Reshaping a nanobody against a bacterial histone H1

The surface we are looking at is a helical face of histone H1 from the Bacteroidota/Chlorobiota group, possibly one domain of the protein. It mixes charged side chains with aromatic and aliphatic ones, and our binder, a nanobody, covers it with its CDR loops.

Here is the target: MKKSEIELNRYQELLQMVKSFETNFINFYKKGNKSAGVKLRKNMQTIRAYAKSIRFEVQDIRKNKVGIKTKKKNKGQISIFQ

And here is the starting nanobody: QVQLQESGGGLVQAGGSLRLSCAASGRTYLIRIVGWFRQAPGKEREFVAAINLISGSTKYVDSVKGRFTISRDNSKNTVYLEMNSLKPEDTAVYYCGAATHLFIPLDDESYYNYWGQGTQVTVSS

Backbone model:
């Protein structure tokens, strides 16, 4: 199987991301480790960036599926640094 | 769907510096990871550095740690490789690649979906 051609599964990708945060949640909420709070806040920034990227991807797929009715000034030039 | 264009290569003396750019266009919202790889004449392509565009985390091959810095410009769809303290052994064609998946081996070129054409870096002694 070609590695670069692995089917996109954004659901599983999101699930894996959230699972990777679990230790930080346990350390902060159950164990009271204050430094884990810093890591957890960073985890939340990461998921926020991911969510934004998914919203743009979904919108683009919808436009292509239905066809682009209106010419926008920004033809797909969305920053990769969201 | 995604186009990548490298720039910034050239000829420089040992100890010098260069900054490479990888400009992305097209459906750039698909990109999750950008990596730099290099290939010297008669050698295999090797990993140099990568950046996760979602988390901001980075990885470097050991031979360039402390000398090279990978970064991004949030407004320009561009990833940079700042190369300092250049050595003749850094001479190669440098390629940027883009991957559309997270959680890949960053140093494995087979996981990168899109590639630029390359830019030559030559470090003279």
């Amino acid at each position: 199987m070609k590695k670069s051609e692995i089917e996109l599964n954004r659901y599983q990708e999101l699930l894996q991301m959230v699972k990777s945060f679990e230790t930080n949640f346990i350390n902060f909420y159950k164990k009271g480790n204050k430094s884990a709070g810093v890591k957890l806040r960073k985890n939340m920034q990461t998921i926020r960036a991911y969510a934004k990227s998914i919203r743009f991807e979904v919108q683009d797929i919808r436009k292509n599926k239905v066809g682009i009715k209106t010419k926008k000034k920004n033809k797909g030039q969305i920053s990769i640094f969201q | 769907q995604v186009q990548l264009q490298e720039s910034g290569g050239g000829l420089v003396q040992a100890g010098g510096s260069l900054r490479l750019s990888c400009a992305a266009s097209g459906r750039t919202y698909l990109i999750r990871i950008v990596g730099w790889f290099r290939q010297a004449p008669g050698k295999e392509r090797e990993f140099v550095a990568a950046i996760n565009l979602i988390s901001g985390s980075t990885k470097y091959v050991d031979s360039v740690k402390g000398r090279f810095t990978i970064s991004r410009d949030n407004s320009k769809n561009t990833v940079y490789l700042e190369m300092n303290s250049l050595k003749p052994e850094d001479t190669a064609v440098y390629y940027c690649g883009a991957a559309t998946h997270l959680f890949i081996p960053l140093d494995d070129e087979s996981y990168y979906n899109y590639w630029g054409q390359g830019t030559q870096v030559t470090v003279s002694s």

Residues are numbered sequentially along each chain, without an antibody numbering scheme. All the structures are computer-generated, and every effect on binding is predicted from them rather than measured.

At the outset, the binder's CDR1 lies by target Glu57 and Asp60, CDR2 by Tyr50 and Phe81, and CDR3 by Glu13, Met17 and the target's N-terminus. Each trial changes the binder and is compared with the working design, the best so far.

In the first trial, under Thr28Ile/Ile54Ala/Tyr111Ile, interaction with the target is predicted to be strongly disfavoured. The variant cannot be placed reliably, so we have only the old contacts to go on. Thr28 hydrogen-bonds to the backbone of target Ile78, Ile54 rests on target Tyr50, and Tyr111 on target Lys3 and Ile6. Losing a hydroxyl and shrinking two side chains could weaken all of these.

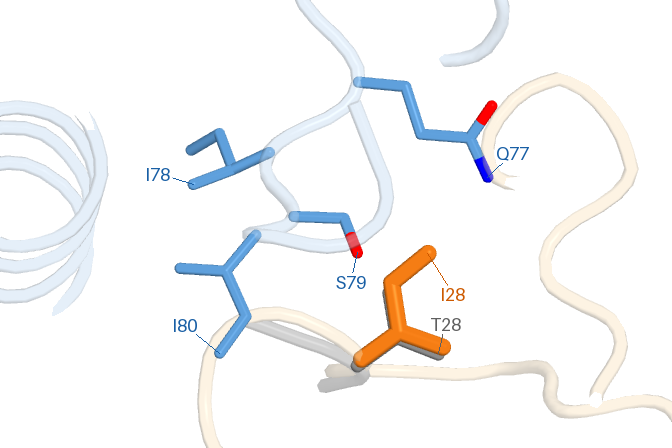
Thr28Ile near target Ile78 and Ile80, with the old side chain gray, the new one orange and target residues blue. Each close-up shows one of several predicted models, with close polar atoms joined by dashes; the discussion ignores those that don't recur across predictions.

Relative to the working design, Leu53Lys/Ile54Leu is predicted to bind worse. In CDR2, Leu54 adds target Ala49 to the Tyr50 contact, but Lys53 gives up the leucine's hold on target Ile80 and Phe81, plausibly because a charge suits that greasy patch poorly. Binder Arg32 gains target Tyr50 but loses its salt bridge to Glu57, and CDR1 lets go of target Ile78.

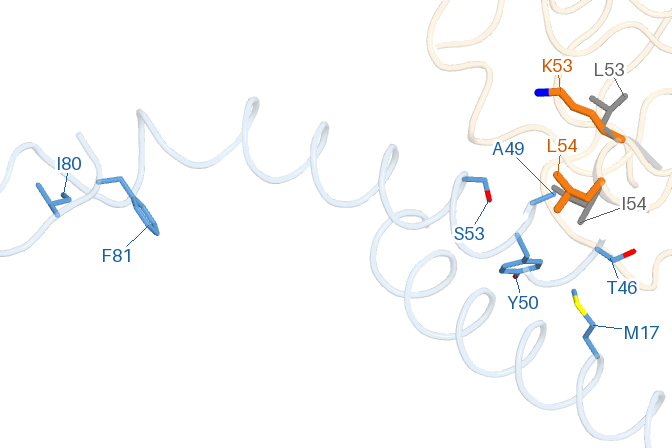
Leu53Lys and Ile54Leu with target Ala49, Tyr50, Ile80 and Phe81.

If we introduce Ile54Thr/Tyr111Gln/Asn113Lys, we expect looser binding. Thr54 still meets target Tyr50 and adds Thr46. In CDR3, however, position 111 leaves target Lys3 and Ile6, and position 113 loses its hydrogen bond to the backbone of target Ser4. Those losses may outweigh the gains elsewhere.

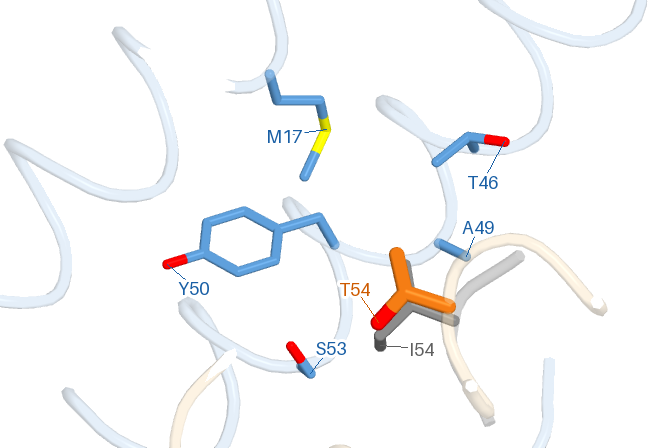
Ile54Thr with target Thr46 and Tyr50.

The interaction between the target and the Ile54Met/Ser55Asp variant benefits, in the prediction. Methionine, flexible and nonpolar, spans target Ala49 and Tyr50, where isoleucine reached only Tyr50. Asp55 settles against target Thr46, whereas serine only grazed it and Lys42. Binder Arg32 also meets target Tyr50, though it did so in two losing variants too. A closer CDR2 fit is a reasonable explanation, and both changes enter the working design.

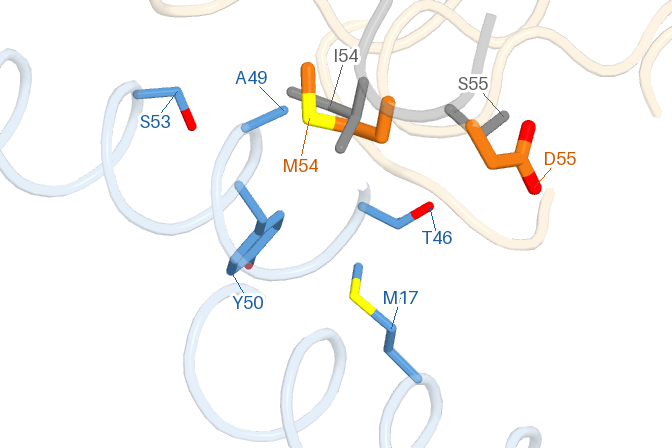
Ile54Met and Ser55Asp with target Thr46, Ala49 and Tyr50.

Per the model, Met54Arg/Leu102Tyr/Asn113Phe probably lowers affinity sharply. No trustworthy complex emerges. Arginine brings a charge to the nonpolar contact with target Ala49 and Tyr50, while tyrosine replaces a leucine lying against target Glu13 and Tyr50. Asn113 has no stable contact to lose by now, so suspicion falls more on the other two.

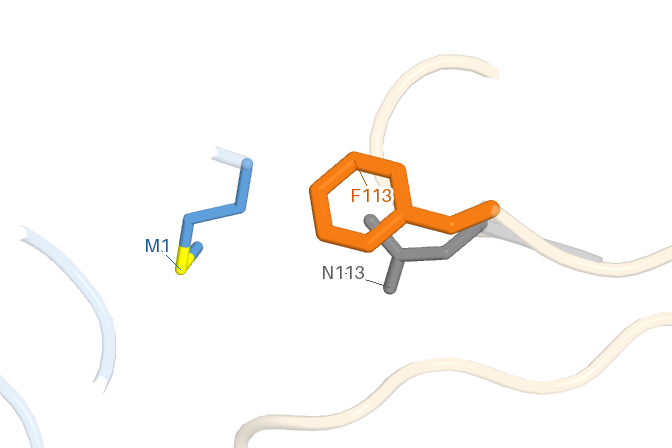
Asn113Phe near target Met1, with the variant laid onto the earlier design's pose.

Under Arg27Tyr/Met54Val/Thr100Glu, the modelled interaction is heavily disfavoured. The binder's position is again uncertain. Tyrosine cannot keep the salt bridge from Arg27 to target Asp60, and valine has less reach than methionine toward target Ala49. Thr100 bonds to target Arg10 through its backbone, so the effect of glutamate there is harder to read.

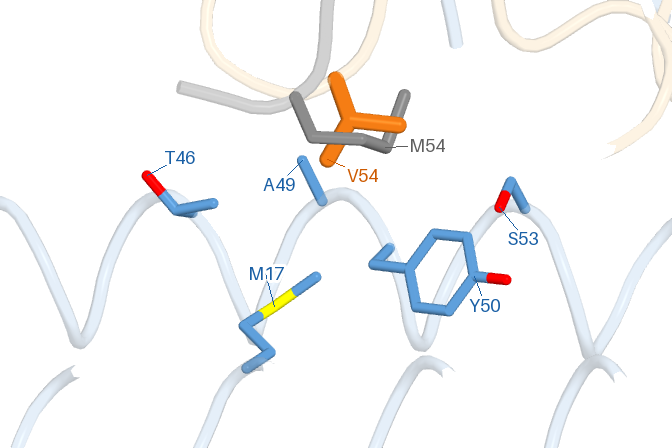
Met54Val with target Ala49 and Tyr50.

Next, Tyr29Glu/Leu53Asn/Asp55Thr is expected to bind far worse than the working design. We get no dependable arrangement to inspect. Tyr29 lies across target Phe56, Glu57 and Asp60 and hydrogen-bonds to Asp60, so glutamate would swap a well-seated ring for a negative charge among acids. The changes also disturb the contacts of Leu53 with target Phe81 and Asp55 with target Thr46.

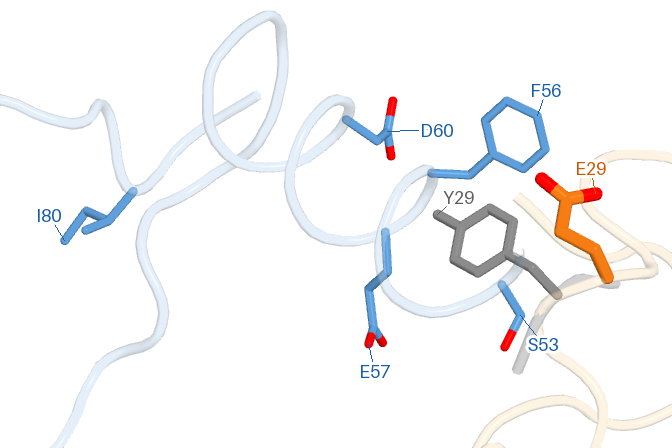
Tyr29Glu with target Phe56, Glu57 and Asp60.

With Leu30Asp/Asn113Ser, what we expect to see is much looser binding. Leu30 leans on target Glu57, and aspartate puts a like charge beside that acid. Position 113 makes no lasting contact before or after, so repulsion at position 30 is the likelier cause.

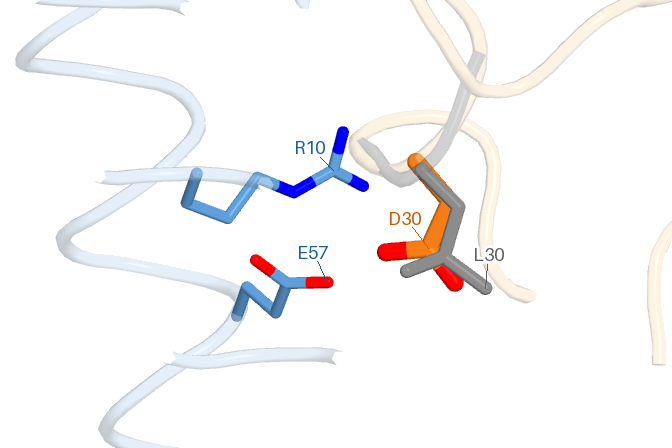
Leu30Asp with target Arg10 and Glu57.

For Arg32Asp/Met54Tyr, the predicted interaction suffers badly. The model finds no convincing placement. Arg32 forms a salt bridge with target Glu13, touches Tyr50 and hydrogen-bonds to Ser53, though it sits near the like charge of Arg10. Aspartate might suit Arg10 but repel Glu13, and a rigid ring at 54 may fit less well than methionine.

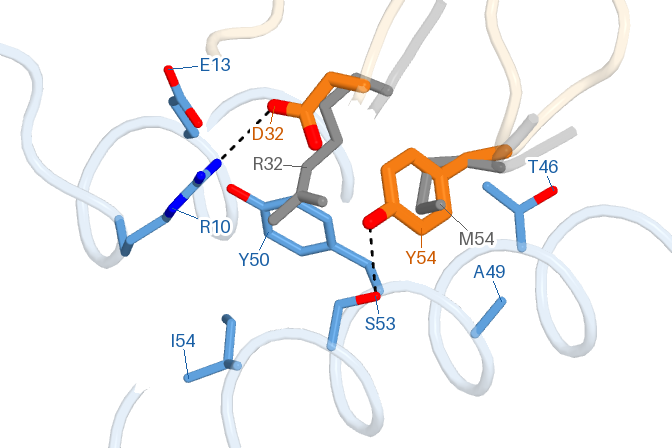
Arg32Asp and Met54Tyr with target Arg10, Glu13, Ala49, Tyr50 and Ser53.

According to the model, Leu30Phe/His101Tyr/Leu102Trp probably leaves affinity about where it is. Phe30 keeps target Glu57 and adds Leu8 and a backbone hydrogen bond to Arg10. Position 101 trades target Met1 and Asn9 for Glu13, and Trp102 keeps the leucine's contacts while reaching target Met17 and Thr46. The extra contacts bring no clear gain, for reasons we cannot see, and the working design stands.

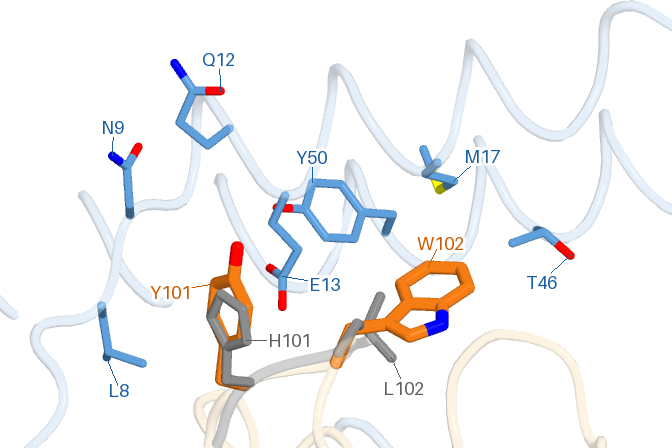
His101Tyr and Leu102Trp with target Asn9, Glu13, Met17, Thr46 and Tyr50.

Under Arg32Leu/Met54Ile/His101Arg, the computed interaction is essentially unaffected. Leu32 retains only target Tyr50, and Ile54 loses target Ala49. Meanwhile Arg101 keeps target Asn9 and takes over the salt bridge to Glu13, along with the nearness to Arg10. The positive charge in effect moves from CDR1 to CDR3, which may explain the even result. We keep the working design.

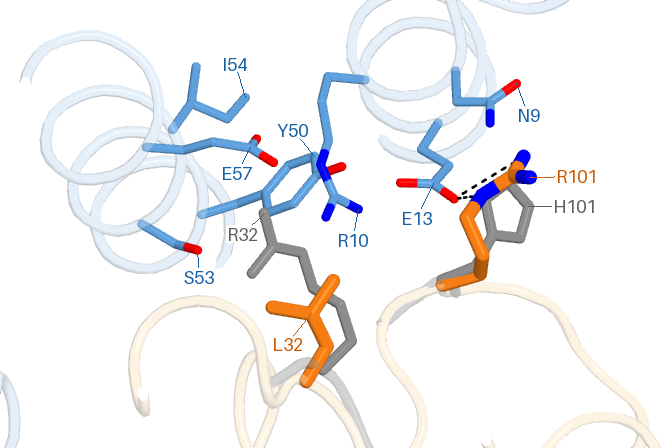
Arg32Leu and His101Arg with target Asn9, Arg10, Glu13 and Tyr50.

Compared with the working design, Arg32Gln/His101Arg/Leu102Gln is predicted to bind better. Gln32 keeps target Tyr50 and the hydrogen bond to Ser53, shedding both the Glu13 salt bridge and the like charge near Arg10. Gln102 preserves the leucine's contacts and adds target Met17. Arg101 lies on target Asn9, but is near Arg10 and makes no salt bridge here. The contacts do not single out a cause, and we carry all three changes forward.

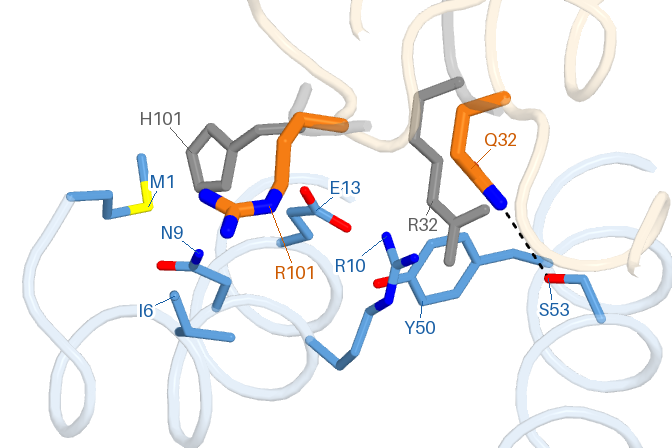
Arg32Gln and His101Arg with target Asn9, Arg10, Glu13, Tyr50 and Ser53.

If we make Arg27Trp/Leu30Lys/Leu53Ile, the forecast is looser binding. Trp27 still touches target Asp60 but cannot form the salt bridge. We might hope for Lys30 to pair with target Glu57, yet it leaves that residue and only brushes Arg10. Ile53 keeps target Phe81, although framework Arg72 loses it. The CDR1 losses seem the likelier cost.

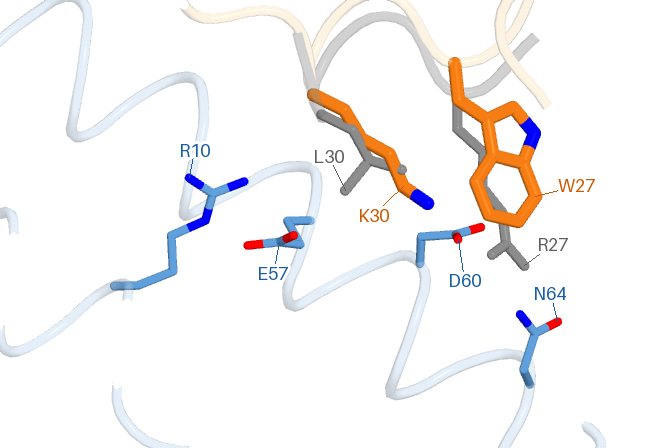
Arg27Trp and Leu30Lys with target Arg10, Glu57 and Asp60.

In the Tyr29Phe/Leu53Met/Arg101Val variant, the modelled interaction suffers greatly. Its placement is too uncertain to read. Phenylalanine keeps the ring but lacks the hydroxyl that presumably bonds to target Asp60. We cannot blame that alone, since the contacts of Leu53 with target Phe81 and Arg101 with target Asn9 are altered too.

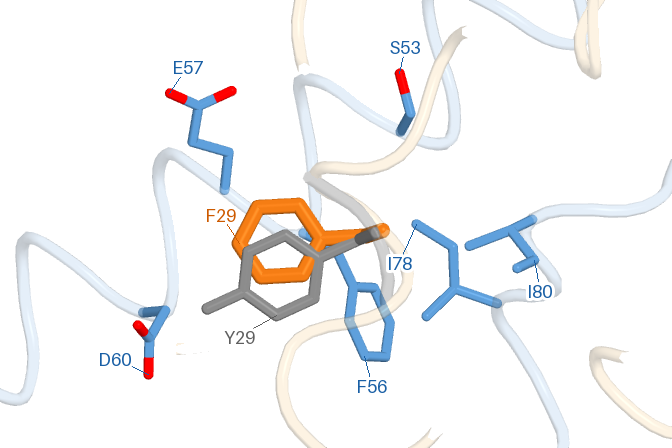
Tyr29Phe with target Phe56, Glu57 and Asp60, the variant laid onto the earlier design's pose.

By the model's estimate, Leu30Asp/Met54Trp/Gln102Phe cuts affinity steeply. No credible complex forms. Aspartate again replaces the leucine beside target Glu57, and large rings replace both flexible side chains that touch target Tyr50. Crowding is possible, though an earlier variant tolerated tryptophan at 102.

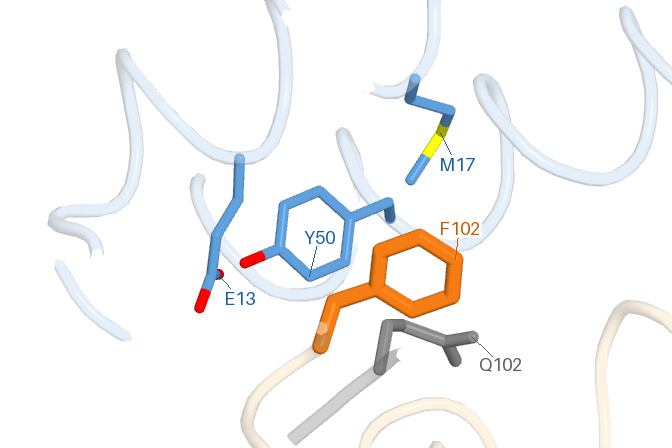
Gln102Phe with target Glu13, Met17 and Tyr50.

Under Leu30Val/Asp55Glu/Arg101Tyr, interaction with the target is expected to be strongly disfavoured. Yet Val30 still touches target Glu57, Glu55 still touches target Thr46, and Tyr101 extends from target Asn9 to Leu8, Arg10 and Glu13. The contacts do not explain this drop.

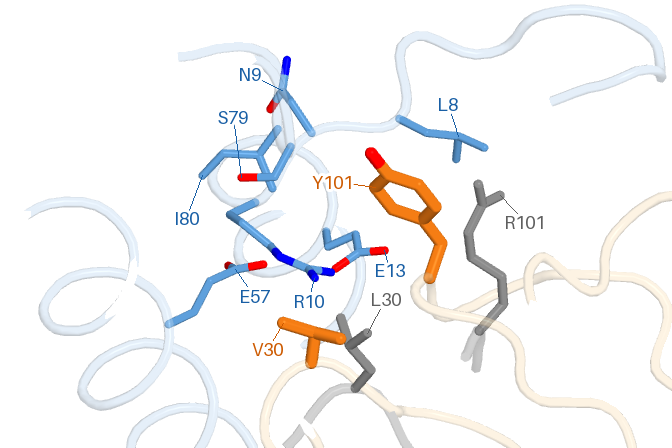
Arg101Tyr and Leu30Val with target Leu8, Asn9, Arg10, Glu13 and Glu57.

Against the working design, Tyr29Lys/Leu30Met is predicted to bind much worse. The model cannot settle the binder in place. Lysine would complement target Glu57 and Asp60 in charge, but lacks the ring that covers them and Phe56, which suggests that shape matters here. Methionine also replaces the leucine on target Glu57 and may share the blame.

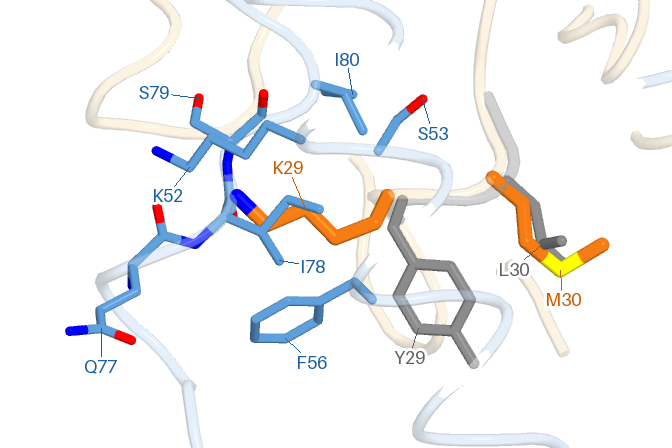
Tyr29Lys and Leu30Met with target Ser53, Phe56 and Ile78, the variant laid onto the earlier design's pose.

If we introduce Ile31Val/Gln32Leu/Gln102Leu, we expect tighter binding. Val31 loses a faint touch on target Ile80, and Leu32 gives up the hydrogen bond to target Ser53, only skimming it and Arg10, Glu13 and Tyr50. The restored Leu102 keeps target Glu13 and Tyr50 but drops Met17. Elsewhere, Arg101 gains target Glu13, while Leu30 and the framework shed contacts. Better seating of Arg101 may help, though the contacts explain little. This becomes the working design.

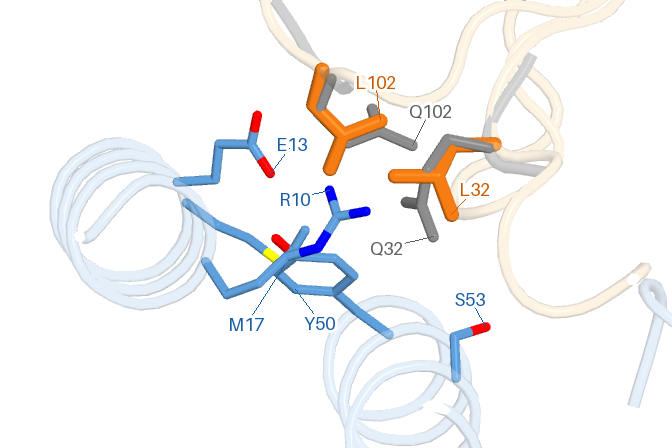
Gln102Leu and Gln32Leu with target Arg10, Glu13, Met17, Tyr50 and Ser53.

That design is the best overall, with a confidently modelled interface and far better predicted binding than the start. Its net changes are Ile31Val/Arg32Leu/Ile54Met/Ser55Asp/His101Arg.

Its sequence is: QVQLQESGGGLVQAGGSLRLSCAASGRTYLVLIVGWFRQAPGKEREFVAAINLMDGSTKYVDSVKGRFTISRDNSKNTVYLEMNSLKPEDTAVYYCGAATRLFIPLDDESYYNYWGQGTQVTVSS

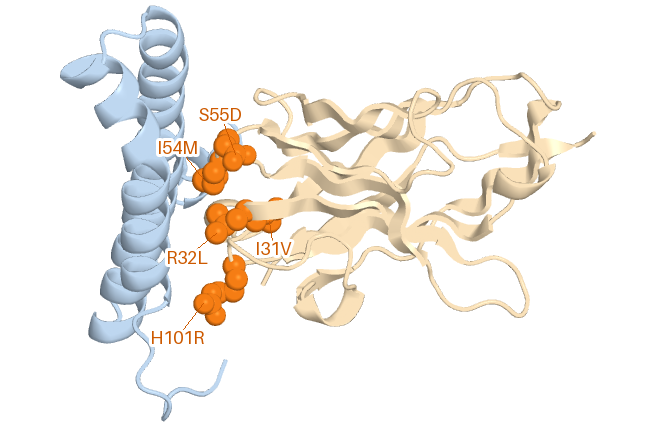
The whole final complex, with the target pale blue, the binder pale orange and side chains that differ from the start as orange spheres.

So what does this target want? In CDR1, the predictions favour arginine at 27, paired with target Asp60, and tyrosine at 29, covering target Phe56 and Glu57 and hydrogen-bonding to Asp60. In CDR2, they favour flexible, nonpolar methionine at 54 on target Ala49 and Tyr50, together with aspartate at 55, which rests on target Thr46 and bonds to Lys42 through its backbone.

In CDR3, the favoured design holds target Arg10 and Glu13 with the backbones of Thr100 and Leu102. Arginine at 101 hydrogen-bonds to target Asn9 and forms a salt bridge with Glu13 despite nearby Arg10, and position 32 can then be uncharged. Nonpolar Leu102 and Phe103 cover target Glu13, Gln16, Met17 and Tyr50.

The predictions argue against an acid at 30 beside target Glu57, against replacing Arg27 or Tyr29, and against very small, charged or aromatic residues at 54. Since changes always came in groups, each of these preferences is an inference, and extra contacts alone are no guide to better predicted binding.